The target is a BLUF domain-containing protein from an unclassified Polynucleobacter.

Target sequence: MALQTTHPSSGPVGDTELVSLSYVSELKQPLETLELMQLVDLAIARNISLNITGVLSCEGNRFCQIIEGPAAAIETLWSSIKNDQRHYNIFTLGTKKIKQRAFANWSMRLIDSKKMATFNPKLKNGD

Starting binder: SKKLWELVKEEFFRLLKEVSKIDPKLSLEWAIEAQEIAYKLRKAEAKGKPEKPLRKAIKLMEKIRKYLKEEYAKQ

Co-folded model of the target and the binder:
């Protein structure tokens, strides 16, 4: 009989668990409409491959996303978001476990900031 | 050959570039609508039923083109 005891590891939330992450940030340069449309297109493609869904708003220099998906995919995407040199002053309330997607039909949906505020009042974007 | 949703997206891109030179806020409002239409067209086209979102795309393009024609006529 082994003398070692198995201690439960205080690991992160399971990598396949469904989580949501919301953040706001400030763009170093405003995005022109074309740049924003291209950004959304790239996000759609990336999110399809990662089983991520969400919404995005951009008003002036203020950028906001809510993203949902498997915990491992969200963690990887969040690392990329934090390192993106196009924005700074990044603020998040962290990830949370969810039972059901709020945006299941959208790999990414561009919305105005008034609508974004209805989904997460704690991350104010201004109207 | 390109899918309908790709062609629609490219045309919205071209039109909204011109709108943004005149009225960036309006261009953003229309980009929100255009992105939604193109996304729905992509899903509908994959199911072989693109007609309804394609009509919505054409209507918005016509609206944007009319706006641009009127604005350029002021010059």
């Amino acid at each position: 009989m082994a003398l070692q005891t198995t201690h439960p590891s205080s690991g992160p939330v399971g990598d396949t668990e469904l989580v949501s992450l919301s953040y706001v940030s400030e763009l170093k340069q405003p995005l022109e409409t074309l740049e924003l449309m291209q950004l959304v297109d790239l996000a759609i493609a990336r999110n399809i491959s990662l089983n991520i869904t969400g919404v995005l708003s951009c008003e002036g220099n203020r950028f906001c996303q809510i993203i949902e998906g498997p915990a491992a995919a969200i963690e990887t995407l969040w690392s990329s978001i934090k390192n993106d040199q196009r924005h700074y002053n990044i603020f998040t309330l962290g990830t949370k476990k969810i039972k059901q997607r709020a945006f299941a039909n959208w790999s990414m949906r561009l919305i105005d900031s008034k609508k974004m505020a209805t989904f997460n009042p704690k991350l104010k974007n201004g109207d | 050959s390109k899918k309908l949703w790709e062609l629609v997206k490219e045309e919205f891109f071209r039109l909204l570039k011109e709108v943004s030179k005149i009225d960036p806020k309006l261009s953003l409002e229309w980009a929100i609508e255009a992105q939604e239409i193109a996304y729905k067209l992509r899903k509908a086209e994959a199911k072989g039923k693109p007609e309804k979102p394609l009509r919505k795309a054409i209507k918005l393009m016509e609206k944007i083109r009319k706006y641009l024609k009127e604005e350029y006529a002021k010059q």

All structures and binding changes here were computed rather than measured, reflecting how a model rated each variant's predicted interface.

## Round 1: K43E

Binder K43, on helix 2, hydrogen-bonded to the backbone of target N105, and K43E reversed its charge. The modelled interface deteriorated sharply, so the starting design stayed. Glutamate only grazed N105, and binder S27 lost its contact with target T33. Unlike lysine, glutamate cannot donate a hydrogen bond to a backbone carbonyl, and both this and the charge reversal may have contributed.

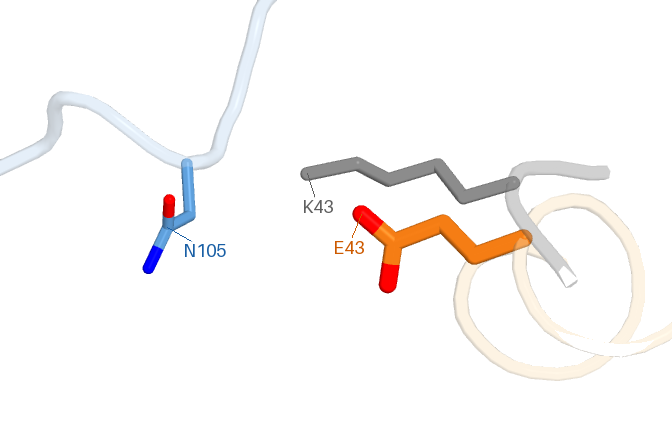
K43E beside target N105, with the old side chain gray, the new one orange and target residues blue. Throughout, dashed lines are the polar contacts of just the one model drawn; a bond that most other predictions lack is treated as absent in the text.

## Round 2: Q35L

Q35L replaced a helix 2 glutamine that lay against target V40 and L110 and hydrogen-bonded to the backbone of M108 and L110. The modelled interface improved, and the mutation was kept. Leucine nestled against target M37, V40, D41 and I44, while binder W5 took over from K9 in packing against D41. Covering this largely nonpolar patch probably outweighed the lost hydrogen bonds.

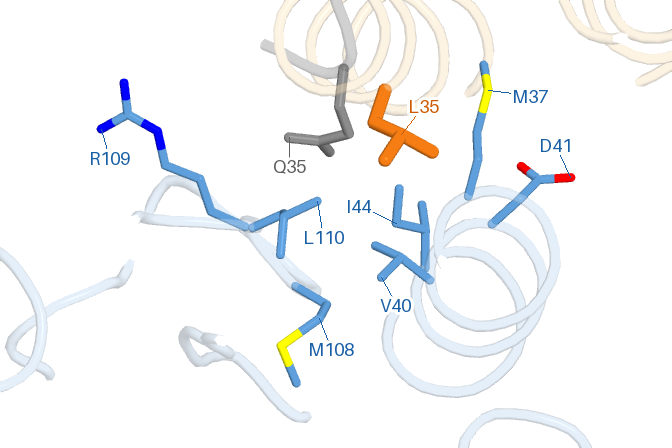
Q35L with target M37, V40, D41, I44, M108, R109 and L110.

## Round 3: S20E

On binder helix 1, S20 had no consistent target partner. S20E left the modelled interface essentially unchanged and was dropped. Glutamate hydrogen-bonded to target T33 but also approached target E32, so repulsion between like charges may have cancelled the gain.

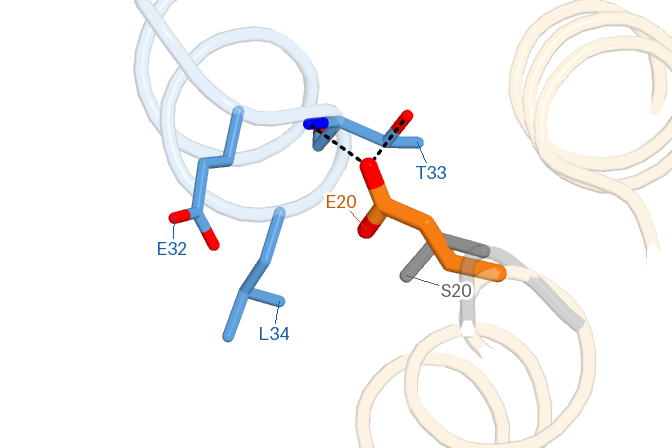
S20E with target E32, T33 and L34.

## Round 4: K43Q

In the best design so far, binder K43 only brushed target I48. With the neutral amide of K43Q, the modelled interface deteriorated greatly, and lysine stayed. Glutamine brushed I48 too, so the contacts offered no explanation, though the missing positive charge might have mattered.

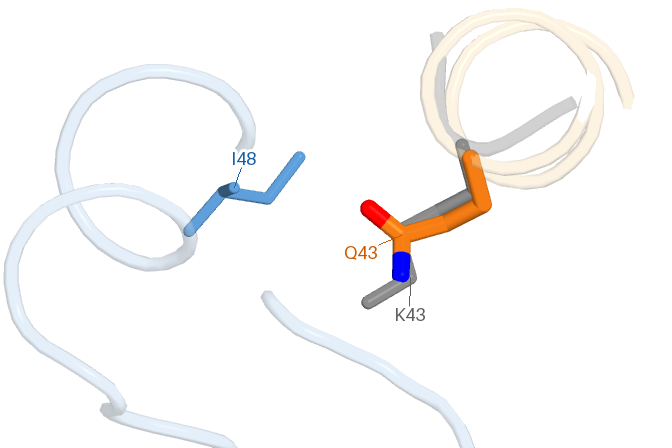
K43Q beside target I48.

## Round 5: I32R

I32R put a long, positive side chain on helix 2, where isoleucine had rested on target L110. This improved the modelled interface and was carried forward. Arginine kept the L110 contact and reached target D112, while binder W5 gained contact with target M37. A nonpolar stem with a charged tip plausibly suited a leucine bordered by acidic residues.

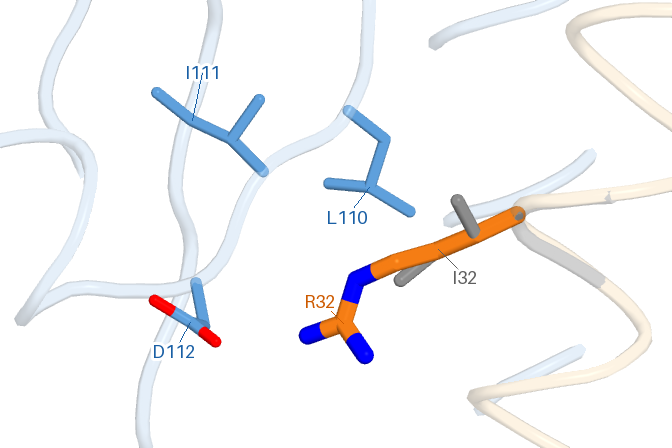
I32R with target L110, I111 and D112.

## Round 6: K43F

Binder K43 now lay against target I48, and K43F gave it an aromatic ring. A large deterioration of the modelled interface followed, and the mutation was discarded. Phenylalanine still met I48, but binder Y39 no longer did. Acidic, neutral and aromatic replacements had all fared badly, suggesting that lysine's charge mattered even without a visible salt bridge.

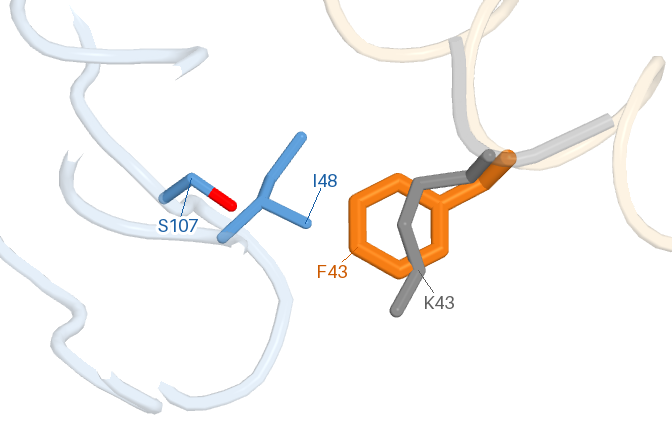
K43F with target I48 and S107.

## Round 7: F13I

F13I shrank a helix 1 side chain that spanned target L34, M37 and Q38. The modelled interface held about level, and F13 was retained. Isoleucine reached only L34, which hinted that the ring's wider coverage was dispensable here.

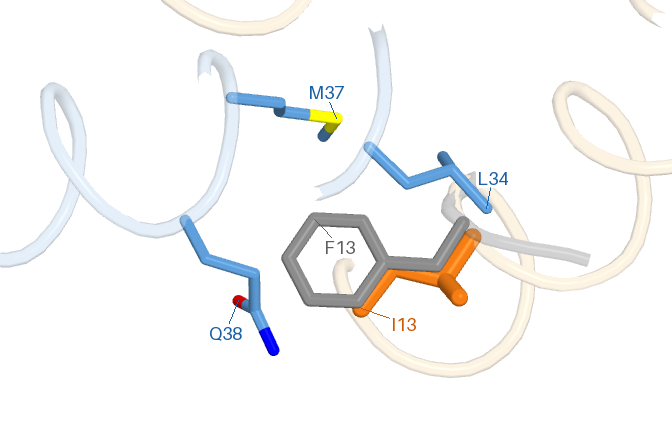
F13I with target L34, M37 and Q38.

## Round 8: F12H

The neighbouring binder residue, F12, made only glancing contact with target M37. F12H caused the modelled interface to deteriorate severely and was rejected. Histidine had no stable target contact, and binder W5 came away from target M37 and D41, although other contacts formed. Phenylalanine may have supported the binder's own packing in a way the more polar ring could not.

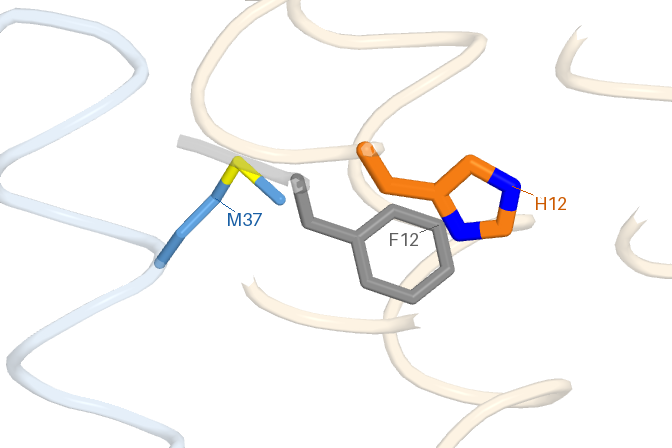
F12H beside target M37.

## Round 9: R32K

Binder R32 rested against target L110 and D112, and R32K exchanged one positive residue for another. There was little change in the modelled interface, so arginine stayed. Lysine kept only the L110 contact, suggesting that charge and a flexible stem counted for more than touching D112.

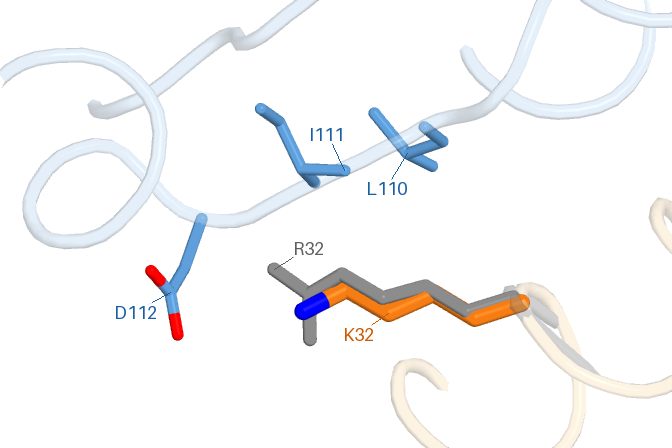
R32K with target L110, I111 and D112.

## Round 10: S27N

S27N enlarged a polar helix 2 residue that skimmed target T33. The modelled interface was much the same, and serine was kept. Asparagine also skimmed T33, while binder A31 lost contact with target M37. This peripheral position seemed to accept either polar side chain.

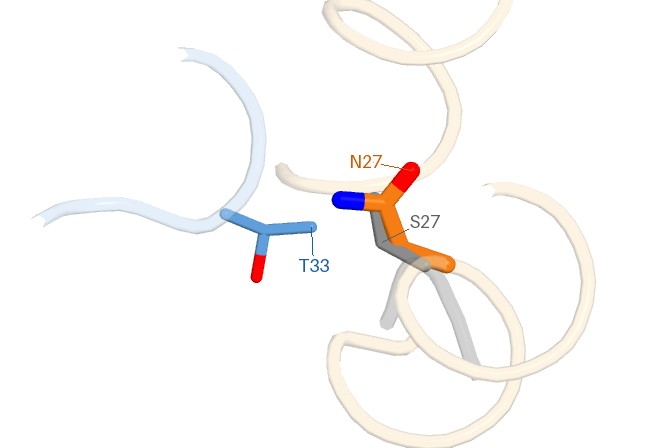
S27N beside target T33.

## Round 11: L16F

L16F added bulk on helix 1, where leucine sat against target M37. The modelled interface deteriorated markedly, and the mutation was dropped. Phenylalanine still contacted M37, but binder W5 lost its hold on that residue. The ring was probably too large for the space around the methionine.

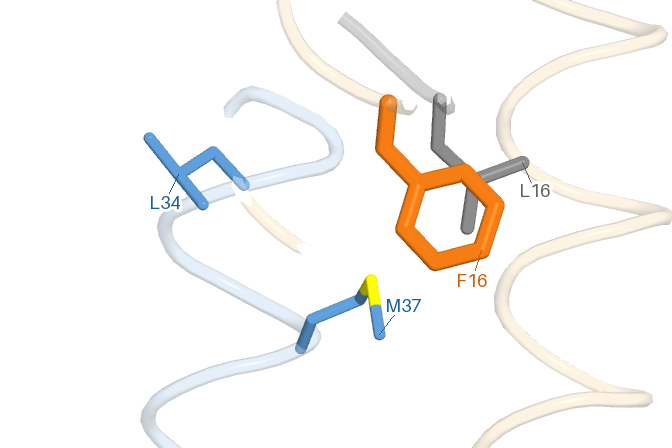
L16F with target L34 and M37.

## Round 12: A34E

Binder A34, on helix 2, lay just within reach of target M37. With A34E the modelled interface deteriorated, so alanine remained. Glutamate pressed against M37 and binder S27 gained a hydrogen bond to target T33, but binder W5 lost contact with target M37 and D41. Placing a charge against the nonpolar methionine was a likely cost.

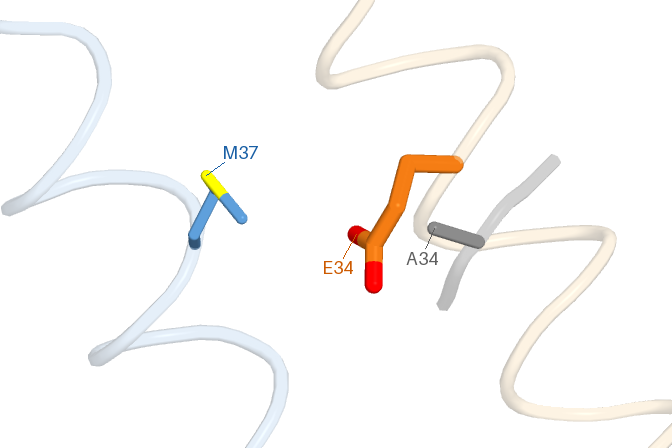
A34E beside target M37.

## Round 13: R32F

R32F substituted an uncharged ring for the binder arginine that touched target L110 and D112. The result was a steep deterioration of the modelled interface, and arginine was retained. Phenylalanine covered target L110 and I111 but missed D112, and binder W5 parted from target M37. With both arginine and lysine outperforming the nonpolar residues, positive charge looked like the useful feature.

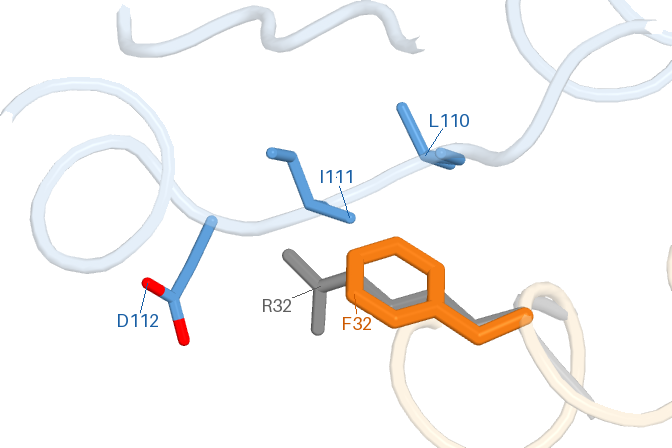
R32F with target L110, I111 and D112.

## Round 14: A38G

A38G removed a helix 2 methyl group that lightly touched target D41 and I44. The modelled interface deteriorated heavily, and the mutation was set aside. Glycine made no lasting contact, binder W5 stopped packing against target M37 and D41, and binder L35 slipped off target L110. Glycine favors helices much less than alanine does, so it may have loosened this segment as well as leaving a gap.

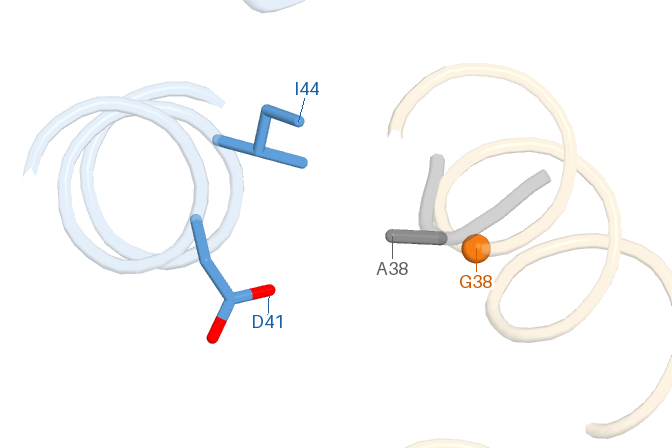
A38G with target D41 and I44.

## Round 15: L16A

L16A trimmed the binder leucine lying against target M37 to a single methyl group. The modelled interface improved, making this the best design so far. Alanine still met M37. Binder K9 and F13 now packed against target D41, and binder S27 against target T33, while binder W5 left M37 and D41. Taken with L16F, this suggested that less bulk let the binder settle more comfortably around the methionine.

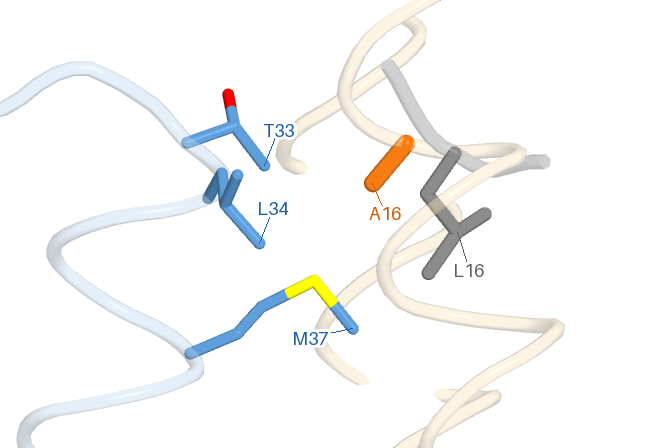
L16A with target T33, L34 and M37.

## Round 16: L28N

Binder L28, on helix 2, made light contacts with target T33, L36, C58, E59 and L110. Under L28N the modelled interface deteriorated drastically, and leucine stayed. The binder could not be placed reliably, so its new contacts were unknown. Leucine may have capped a partly nonpolar hollow that an amide suited poorly.

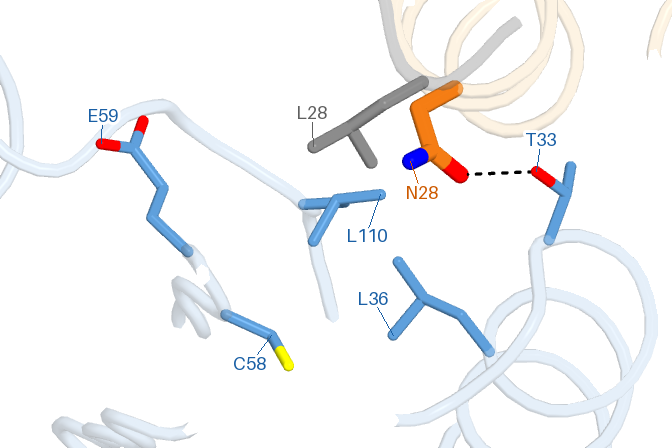
L28N with target T33, L36, C58, E59 and L110.

## Round 17: P24Q

P24Q replaced a proline, early in helix 2, that grazed target T33. The modelled interface neither improved nor deteriorated appreciably, and proline was kept. Glutamine and binder S27 both hydrogen-bonded to T33, and binder Y39 to the backbone of target N105. Such bonds may add little when they merely replace bonds to water.

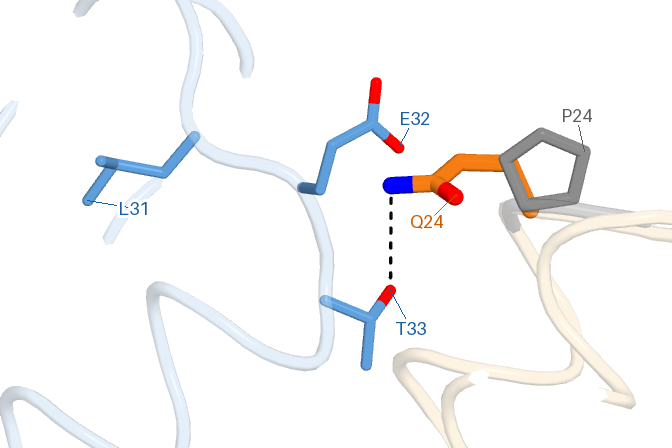
P24Q with target L31, E32 and T33.

## Round 18: R32K

R32K was repeated with A16 in place, where binder R32 formed a salt bridge with target E59 and lay along L110, I111 and D112. The modelled interface stayed about even, so arginine remained. Lysine contacted only L110, while binder R42 gained contact with target I48. Again, positive charge seemed to matter more than arginine's particular contacts.

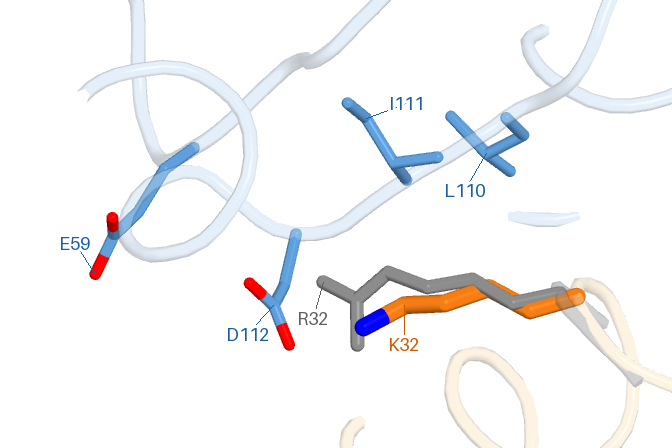
R32K with target E59, L110, I111 and D112.

## What the predictions favor

The best design overall carried Q35L, I32R and L16A. Its modelled interface was greatly improved over the start and was predicted with confidence.

Final binder: SKKLWELVKEEFFRLAKEVSKIDPKLSLEWAREALEIAYKLRKAEAKGKPEKPLRKAIKLMEKIRKYLKEEYAKQ

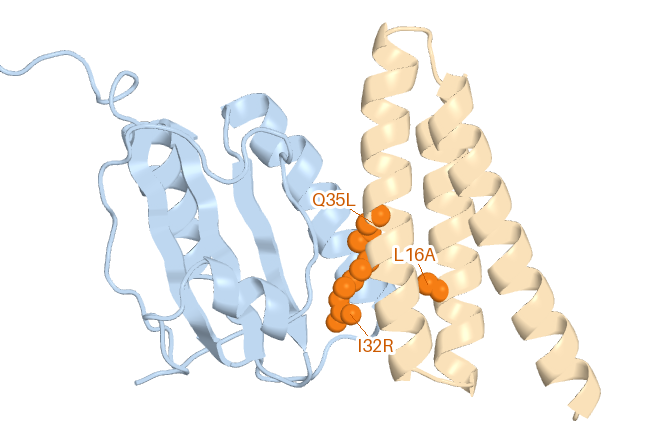
The final complex, with the target pale blue, the binder pale orange and the side chains changed from the start as orange spheres.

The predictions favor a closely fitted nonpolar centre around target M37, V40 and L110. Binder L35 spanned all three, with the small A16 and A31 beside M37. Binder position 13 accepted phenylalanine or isoleucine against target L34.

Around that centre, they favor arginine or lysine at binder position 32, near target E59 and D112, and lysine at binder position 43. Binder K9 and E36 formed salt bridges with target D41 and R109 respectively, and binder Y39 engaged target I44, W106 and S107, though none of those three binder residues was mutated.

The predictions also favor keeping binder F12, L28 and A38, whose light contacts understated their apparent importance. They argue against an aromatic ring at binder position 16 or 32, an acid at 34 and loss of the positive charge at 43, and they showed no clear reward for extra hydrogen bonds to target T33.